The target is phosphoglycerate mutase from Pseudomonadota.

Target sequence: MTKILLTRHGHVDGIRPARFRGRAELELTERGLAQADALAKRIAATWKPVAVFTSPLHRCVLTGDKIAAACGIKGEIRDGLGDIDYGAWQMRTHDEVKAESPDAYQQWHAAPHLTRFPEGESLQDVVARATDVLREALLRYPEQTVVLVGHDSVNRVLLLQLLDMPLAAYWRLVQDPCTLNEIDVSAMGDVVVRRVNDTSHLDQA

Starting minibinder sequence: VEERIEAVKEEAIALMEEKGVEPERAREIVDIMFHNFRFFLRRGDDEEEFEKTYRELREDVEWAAEEIAKGLLTTPVLRSLF

Modelled complex:
């Protein structure tokens, strides 16, 4: 089996007002950098990853670089791990979108699997490209450990895919900044989910 | 430190209740927003670090309470921010 360590970037700036961030570039905060250091230390101390694949967004590249450096390897960008493209909603506030398109806003929360963002993606698009990255990891690194650095959107749809759950369950999964998910996956479709949304490396005083 | 963290969490919960957030919901929200608070106190009981950390989160609490009153911050959105 391939061991997949599925992670998320650290805390980023610009949380107020709440926006549809998606593929917009946002800076890691000092807190986000500290979270990434703690995650990198845990991964290097616990496993021996042979590859780190990251989203092309800088918040994921920087998080992945800390992990890769701690493990003595190099990070590699994979476009398939990029955040969901909110299209016309990119960088719009939730307040603005709710006021201008209330039915579409409600649909995203009530039935995310039926939403396509104007000029953007659907959850079906995200799971398709993210699963291509997973297939690459399975083919190249049997019996080895691979780290994936993504976003809450990408991580949720990959976890749903690996759990044989429908995309309608999207909002049932939590993916905190610098969280760790641990999954064993075979090319024959055997899956063991060992950890979901584990942030114990951030529980230190 | 743990007693101080609980004290500021209770203060934040009270602020959300003042803005009309239901008590159980307010506690859930504060738990989400403060889950990394202890981690960022790397210097232990440093008073300046505690004050800075709480001041930053208190502003977020006031903002979040208003957004929740508008029906904007769902639990998944809130978790993506903190």
């Amino acid at each position: 089996m391939t061991k997949i360590l599925l992670t998320r970037h650290g805390h980023v700036d610009g949380i107020r007002p709440a926006r549809f961030r998606g593929r917009a570039e946002l800076e890691l905060t000092e807190r986000g950098l500290a979270q990434a250091d703690a995650l990198a230390k845990r991964i290097a101390a616990t496993w021996k990853p042979v590859a780190v694949f990251t989203s092309p967004l800088h918040r994921c590249v920087l998080t992945g670089d800390k992990i890769a450096a701690a493990c003595g390897i190099k990070g590699e960008i994979r476009d398939g791990l990029g955040d969901i493209d909110y299209g016309a909603w990119q960088m719009r506030t939730h307040d603005e979108v709710k006021a201008e398109s209330p039915d579409a806003y409600q649909q995203w929360h009530a039935a995310p699997h039926l939403t396509r963002f104007p000029e953007g993606e659907s959850l079906q698009d995200v799971v398709a490209r993210a699963t291509d990255v997973l297939r690459e990891a399975l083919l190249r690194y049997p019996e080895q450990t691979v780290v994936l650095v993504g976003h809450d959107s990408v991580n949720r749809v990959l976890l749903l895919q690996l759990l044989d759950m429908p995309l309608a369950a999207y909002w049932r999964l939590v993916q905190d900044p610098c969280t760790l998910n641990e999954i064993d996956v075979s090319a024959m479709g055997d899956v063991v989910v060992r950890r979901v949304n584990d942030t114990s490396h951030l529980d230190q005083a | 430190v743990e007693e101080r963290i609980e004290a500021v969490k209770e203060e934040a919960i009270a602020l959300m209740e003042e803005k009309g957030v239901e008590p159980e919901r307010a506690r859930e929200i504060v738990d989400i927003m403060f889950h990394n608070f202890r981690f960022f106190l790397r210097r232990g009981d440093d008073e300046e670090e505690f004050e800075k950390t709480y001041r930053e989160l208190r502003e977020d609490v006031e903002w979040a309470a208003e957004e929740i009153a508008k029906g904007l911050l769902t639990t998944p959105v809130l978790r993506s921010l903190f």

All structures and binding effects described here were computed, and none was measured.

## Mutant 1: F40Y+V77L

The first mutant, F40Y+V77L, was predicted to destabilize binding relative to the starting design. Binder Phe40, in helix 2, had rested against target Arg31 and Gln35, and binder Val77, in helix 4, against target His94. Both side chains grew, but the mutant could not be placed reliably, so neither edit could be singled out.

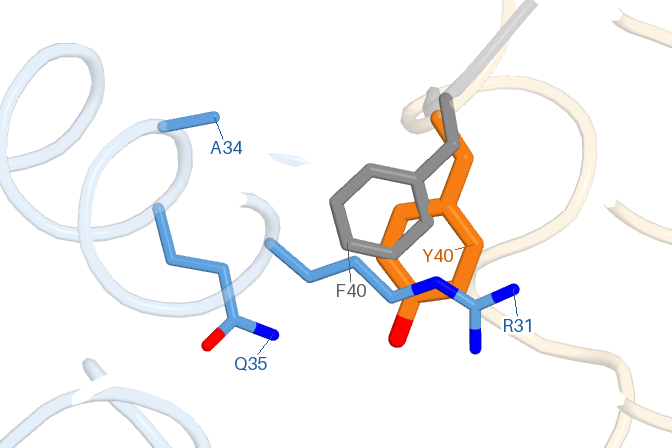
F40Y overlaid on the earlier pose, with the old side chain gray, the new one orange, and target Arg31, Ala34 and Gln35 blue. Here and below, any dashes link polar atoms that lie close in one sampled model; some don't hold up in repeat predictions, and the text doesn't count them.

## Mutant 2: E56I+L81F

Against the running best, still the starting design, E56I+L81F was a predicted loss. Binder Glu56, in helix 3, had formed a salt bridge with target Arg31, while binder Leu81 lay against target Ile15. Isoleucine cannot replace that charge pair, a plausible cost, although no dependable pose emerged to confirm it.

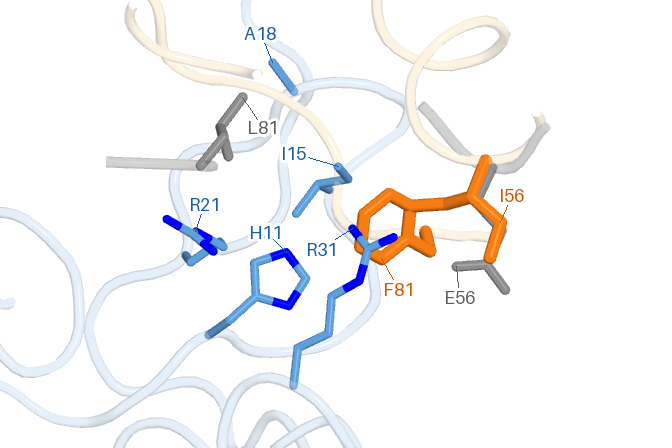
E56I+L81F overlaid on the earlier pose, with target Ile15, Arg21 and Arg31.

## Mutant 3: R38A+D60K

With R38A+D60K, the binder's predicted affinity fell. Binder Arg38 had only grazed target Asp203, whereas binder Asp60 had paired with target Arg16. A lysine facing that arginine would probably be repelled, but the new pose was uncertain and R38A may also have contributed.

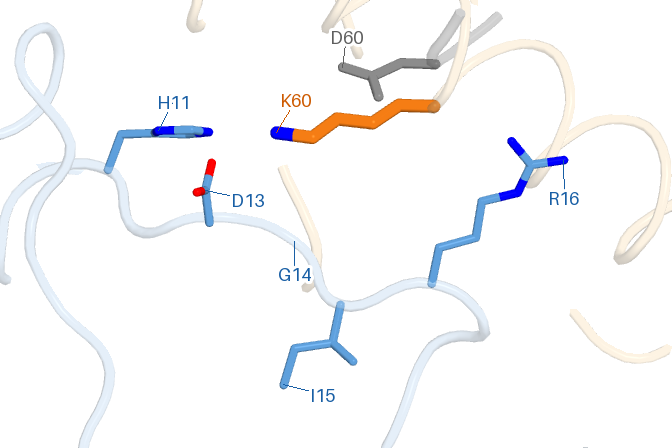
D60K with target Asp13, Ile15 and Arg16.

## Mutant 4: D45K+E67Q

Swapping in D45K+E67Q gave a weaker predicted binder. Neither Asp45, in a binder loop, nor Glu67, in helix 3, had touched the target consistently. The edits made the binder more positive and left its placement unresolved; the contacts do not explain the loss.

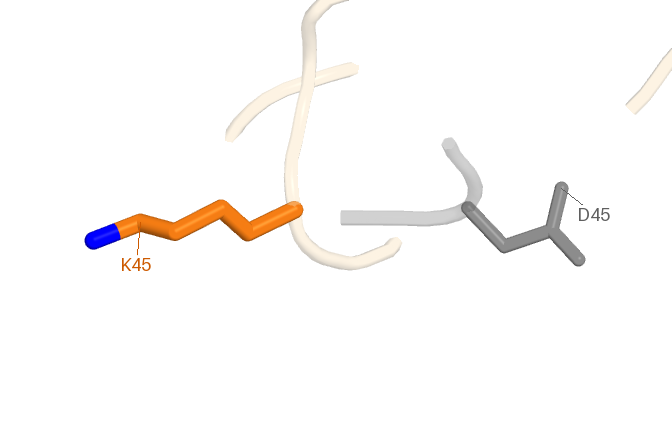
D45K overlaid on the earlier pose, with no target residue near enough to draw.

## Mutant 5: F39Y

The single edit F39Y was computed to be destabilizing for binding. Binder Phe39, in helix 2, had nestled among target Ala34, Gln35, Ala38 and Leu202. This largely nonpolar patch may accommodate a hydroxyl poorly, though there was no trustworthy model of the tyrosine's contacts.

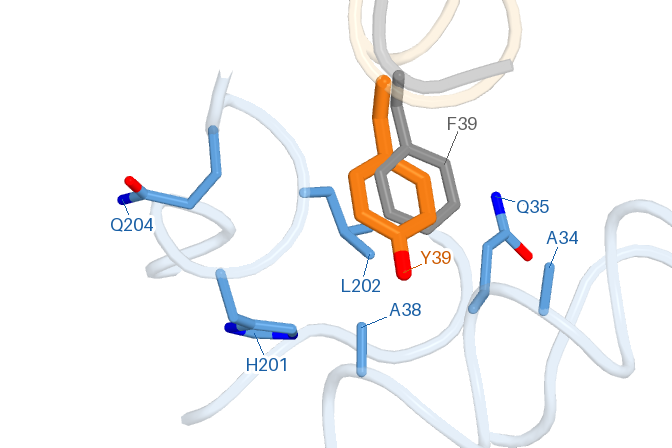
F39Y with target Ala34, Gln35, Ala38 and Leu202.

## Mutant 6: E59Y+L81F

The modelled outcome for E59Y+L81F was a loss against the running best. Binder Glu59 had held target Arg16 through a salt bridge and a backbone hydrogen bond, and tyrosine lacks the charge for the former. L81F again enlarged the side chain facing target Ile15. With the pose uncertain, either edit could have been responsible.

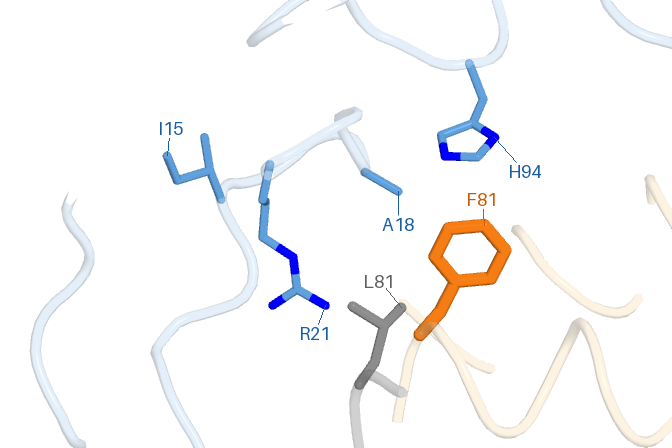
L81F with target Ile15, Ala18, Arg21 and His94.

## Mutant 7: R38V

When the binder was modified by R38V, its expected affinity fell. Binder Arg38 had merely brushed target Asp203, too little to explain the result, and the mutant had no well-defined pose. Valine's poor fit to helical backbones may have unsettled helix 2.

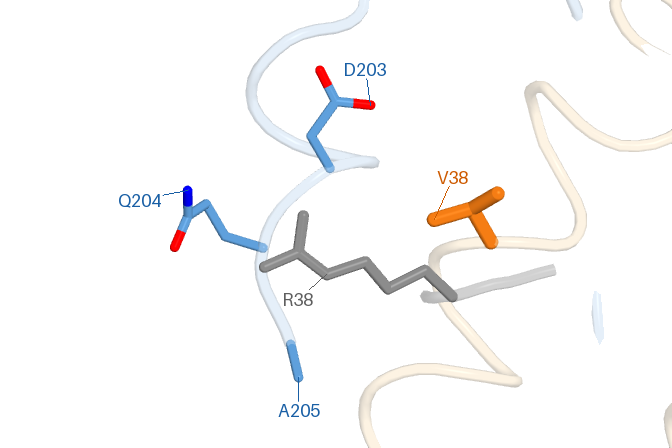
R38V with target Asp203, Gln204 and Ala205.

## Mutant 8: H35K

Introducing H35K made a stronger predicted binder, which became the running best. Binder His35, in helix 2, had scarcely reached target Asp176; Lys35 lay against it and formed a salt bridge. The longer, positively charged side chain apparently outweighed the loss of a backbone hydrogen bond between binder Ser80 and target Arg21.

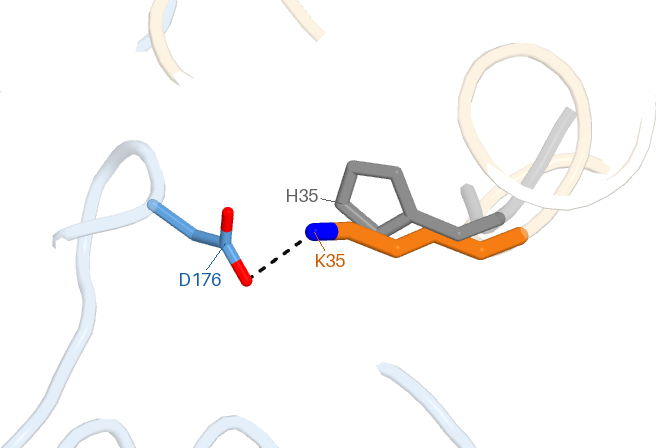
H35K with target Asp176.

## Mutant 9: V77E+R79H

The helix 4 pair V77E+R79H was predicted to be strongly stabilizing for binding and was carried forward. In the running best, binder Val77 had no persistent contact, whereas Glu77 hydrogen-bonded to target His109 and leaned on Trp171. Binder His79 kept the arginine's packing against target Val174 and added packing and a hydrogen bond with Asp176.

Elsewhere, binder Pro76 gained a backbone hydrogen bond to target Arg156, binder Gly71 lost one to target Lys98, and binder Glu49 approached the like-charged target Glu30. The new polar contacts probably drove the gain, but the edits were not tested separately.

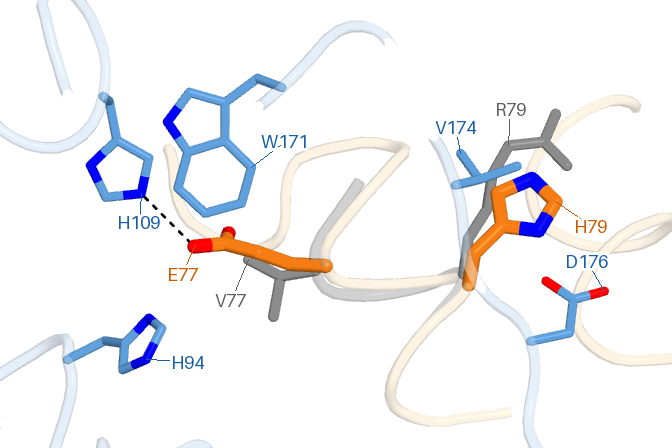
V77E+R79H with target His109, Trp171, Val174 and Asp176.

## Mutant 10: F39Y+F40W

Compared with the running best, F39Y+F40W was a predicted wash and was not kept. Binder Tyr39 retained target Ala38 and Leu202 but lost Ala34 and Gln35; binder Trp40 retained target Arg31 but lost Glu30. In possible compensation, binder Asn36 settled against target Leu202, and binder Glu49 no longer sat close to target Glu30.

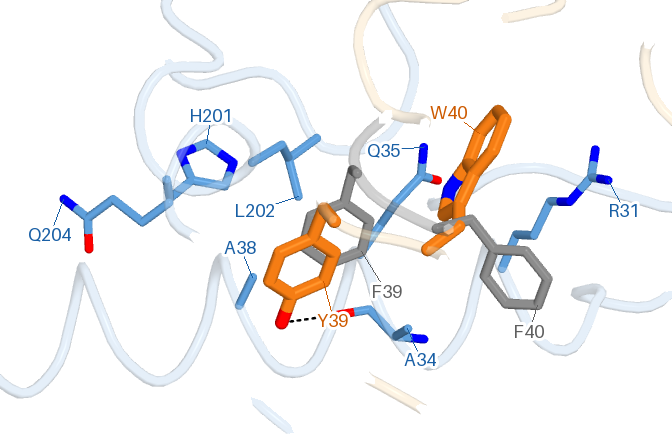
F39Y+F40W with target Arg31, Ala34, Gln35, Ala38 and Leu202.

## Mutant 11: F39G

F39G lowered the computed affinity. Without the ring, binder position 39 gave up its packing against target Ala34, Gln35, Ala38 and Leu202, only skimming Leu202 and Asp203. Binder Asn36 also lost its hydrogen bond to target Gln35. The patch seems to need filling, and glycine may additionally loosen the helix.

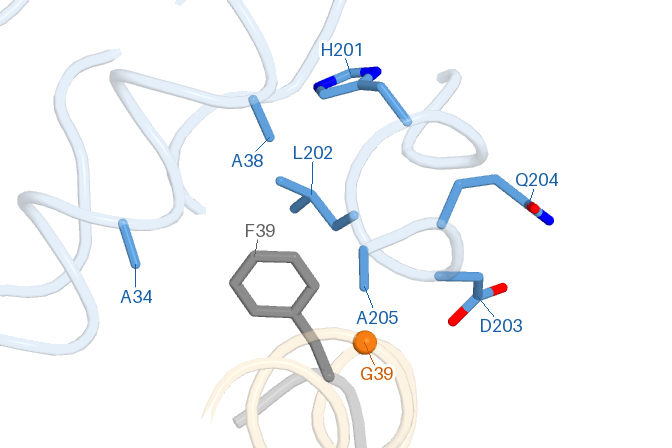
F39G with target Ala34, Ala38, Leu202 and Asp203.

## Mutant 12: F39Y+P76D

With F39Y+P76D swapped in, predicted binding ended up far weaker. Binder Pro76, in helix 4, had packed against target Trp171 and made a backbone hydrogen bond to Arg156; Asp76 hardly reached either. Binder Tyr39 again lost target Ala34 and Gln35, while picking up Gln204. A carboxylate is probably a poor partner for this part of the indole, though F39Y had also been unfavorable alone.

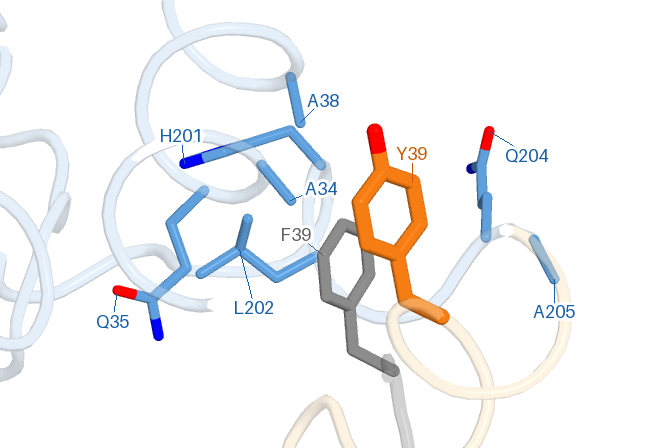
F39Y with target Ala38, Leu202 and Gln204.

## Mutant 13: L72V+P76F

L72V+P76F was modelled as neutral for binding, leaving the running best unchanged. In the binder loop, Leu72 had touched target Asp95; Val72 also reached His94 and Lys98, with a backbone hydrogen bond to His94. Binder Phe76 spread across target Trp171, Arg172 and Val174 but lost the bond to Arg156, and binder Asn36 lost its bond to target Gln35. Gains and losses may have cancelled.

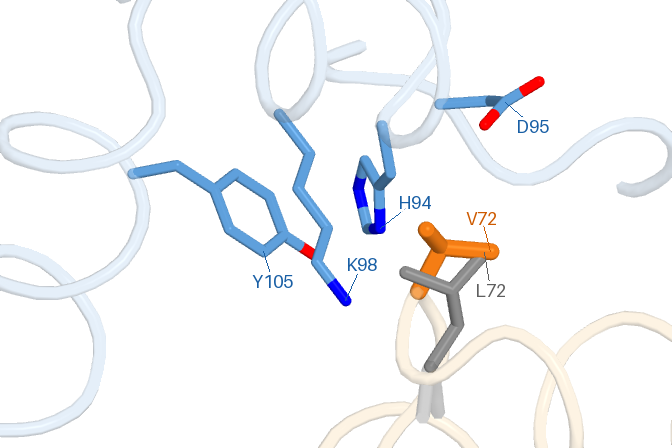
L72V with target His94, Asp95, Lys98 and Tyr105.

## Mutant 14: P76V+F82N

The predicted outcome for P76V+F82N was a gain, making it the running best. Binder Val76 covered target Trp171 and Val174, giving up the bond to Arg156. At the binder's C-terminus, Phe82 had lain against target Ile15, whereas Asn82 made only glancing contact with His11, Gln35 and Pro177. Binder Gly71 gained a backbone hydrogen bond to target Tyr105. Compact nonpolar packing by valine may have helped, but the credit cannot be divided.

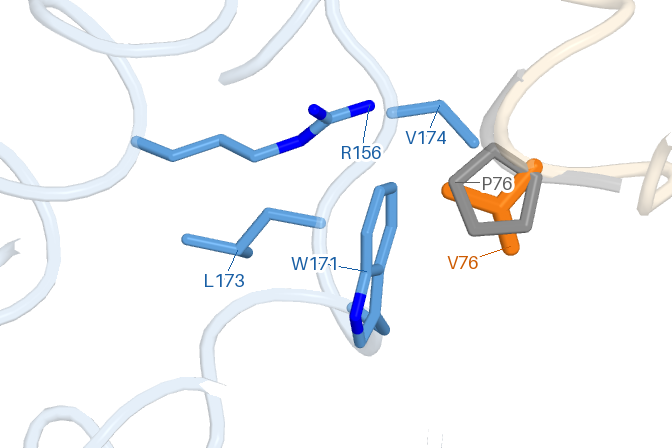
P76V with target Arg156, Trp171 and Val174.

## Mutant 15: N36S+V76F

With N36S+V76F, modelled affinity fell sharply. Binder Ser36 traded the asparagine's packing against target Leu202 for a hydrogen bond to Arg31, and binder Phe76 kept target Trp171 but lost Val174. Hydrogen bonds from binder Lys35 to target Thr199 and binder Gly71 to target Tyr105 also disappeared. Since Phe76 had been tolerated alongside L72V, bulk alone is an incomplete explanation; N36S or the changed background may have mattered.

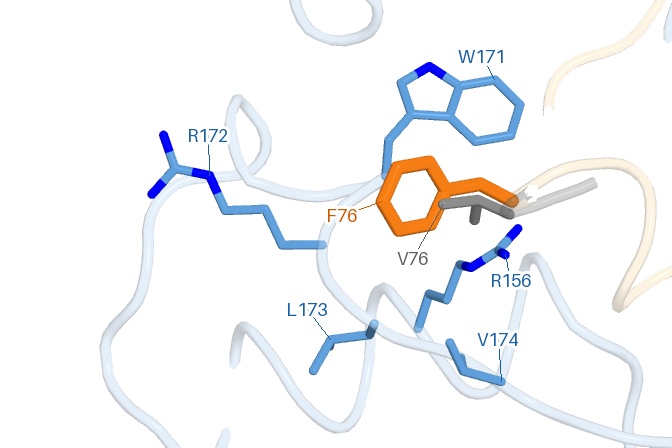
V76F with target Trp171, Arg172 and Val174.

## Mutant 16: W63Y+L81Y

Putting in W63Y+L81Y produced a stronger predicted binder, and both edits were kept. Binder Tyr63, in helix 3, preserved the tryptophan's packing against target Ile15, Arg16 and Pro17, and replaced packing against Ala18 with a hydrogen bond to its backbone. Binder Tyr81 extended the leucine's contact with target Ile15 to Gly14 and Arg21. Nearby, binder Met33 reached target Ile15, and binder Glu59 regained its salt bridge with target Arg16. Rings with polar tips seem to suit this target loop, although neither edit was isolated.

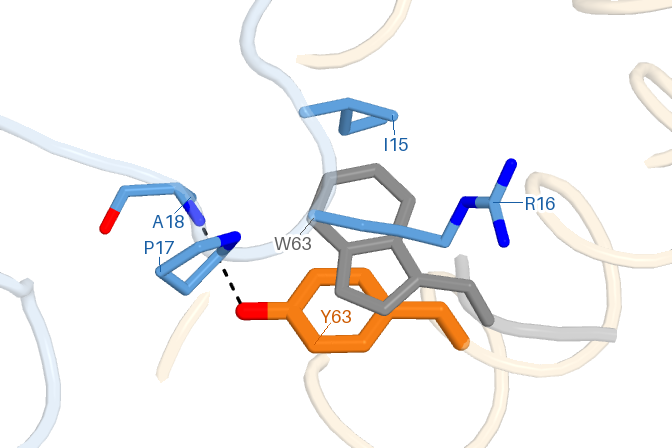
W63Y with target Ile15, Arg16, Pro17 and Ala18.

## Mutant 17: N36G+F40M

N36G+F40M was predicted to destabilize binding. Binder Gly36 lost the asparagine's faint contacts with target Gln35 and Leu202, while binder Met40 lay against target Arg31 as the phenylalanine had. The salt bridge from binder Glu56 to that arginine vanished, perhaps because the aromatic ring had helped position it or because glycine loosened helix 2.

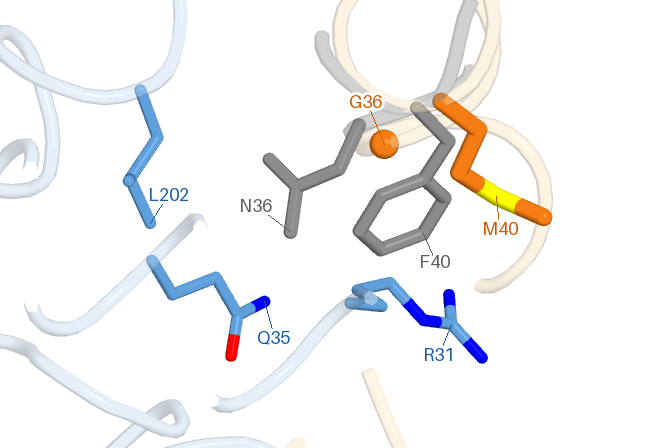
N36G+F40M with target Arg31, Gln35 and Leu202.

## The overall best design

Mutant 16 was the overall best, carrying H35K+W63Y+P76V+V77E+R79H+L81Y+F82N. It was predicted to bind far better than the starting design, with a confidently modelled interface.

Final sequence: VEERIEAVKEEAIALMEEKGVEPERAREIVDIMFKNFRFFLRRGDDEEEFEKTYRELREDVEYAAEEIAKGLLTTVELHSYN

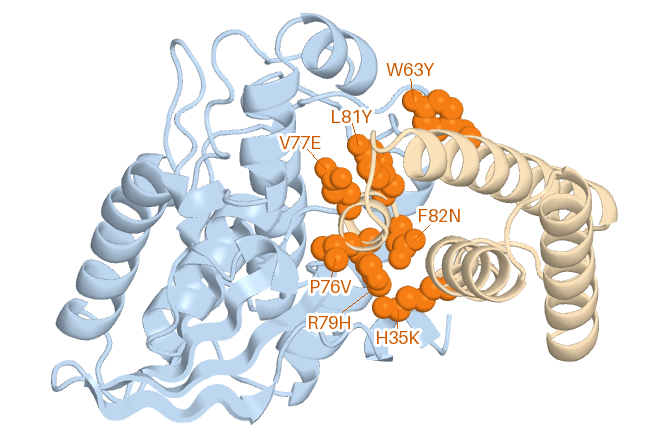
The final complex, with the target pale blue, the binder pale orange, and side chains that differ from the start as orange spheres.

## What the target wants

On binder helix 2, the predictions favor lysine at 35 to pair with target Asp176, the only gain traced to a single edit. They also favor phenylalanine at 39 for the target patch around Ala34, Ala38 and Leu202, and an aromatic ring at 40 against target Arg31.

On helix 3, they favor keeping acids at 56, 59 and 60 opposite target Arg31 and Arg16. Tyrosines at binder 63 and 81, taken together, suit the target loop around Ile15, and an aliphatic residue at binder 72 covers target His94 and Asp95.

On helix 4, the preferred combination is valine at 76 against target Trp171, glutamate at 77 for target His109, and histidine at 79 for target Asp176. In the final model, binder Ser80 added hydrogen bonds to target Arg8 and Asp152, and binder Asn82 to target Gln35 and Asp176.

The predictions argue against glycine or a lone tyrosine edit at binder 39, and against valine at 38. Less certainly, because the edits came in pairs, they disfavor removing the helix 3 acids, shrinking Asn36, or placing aspartate at 76.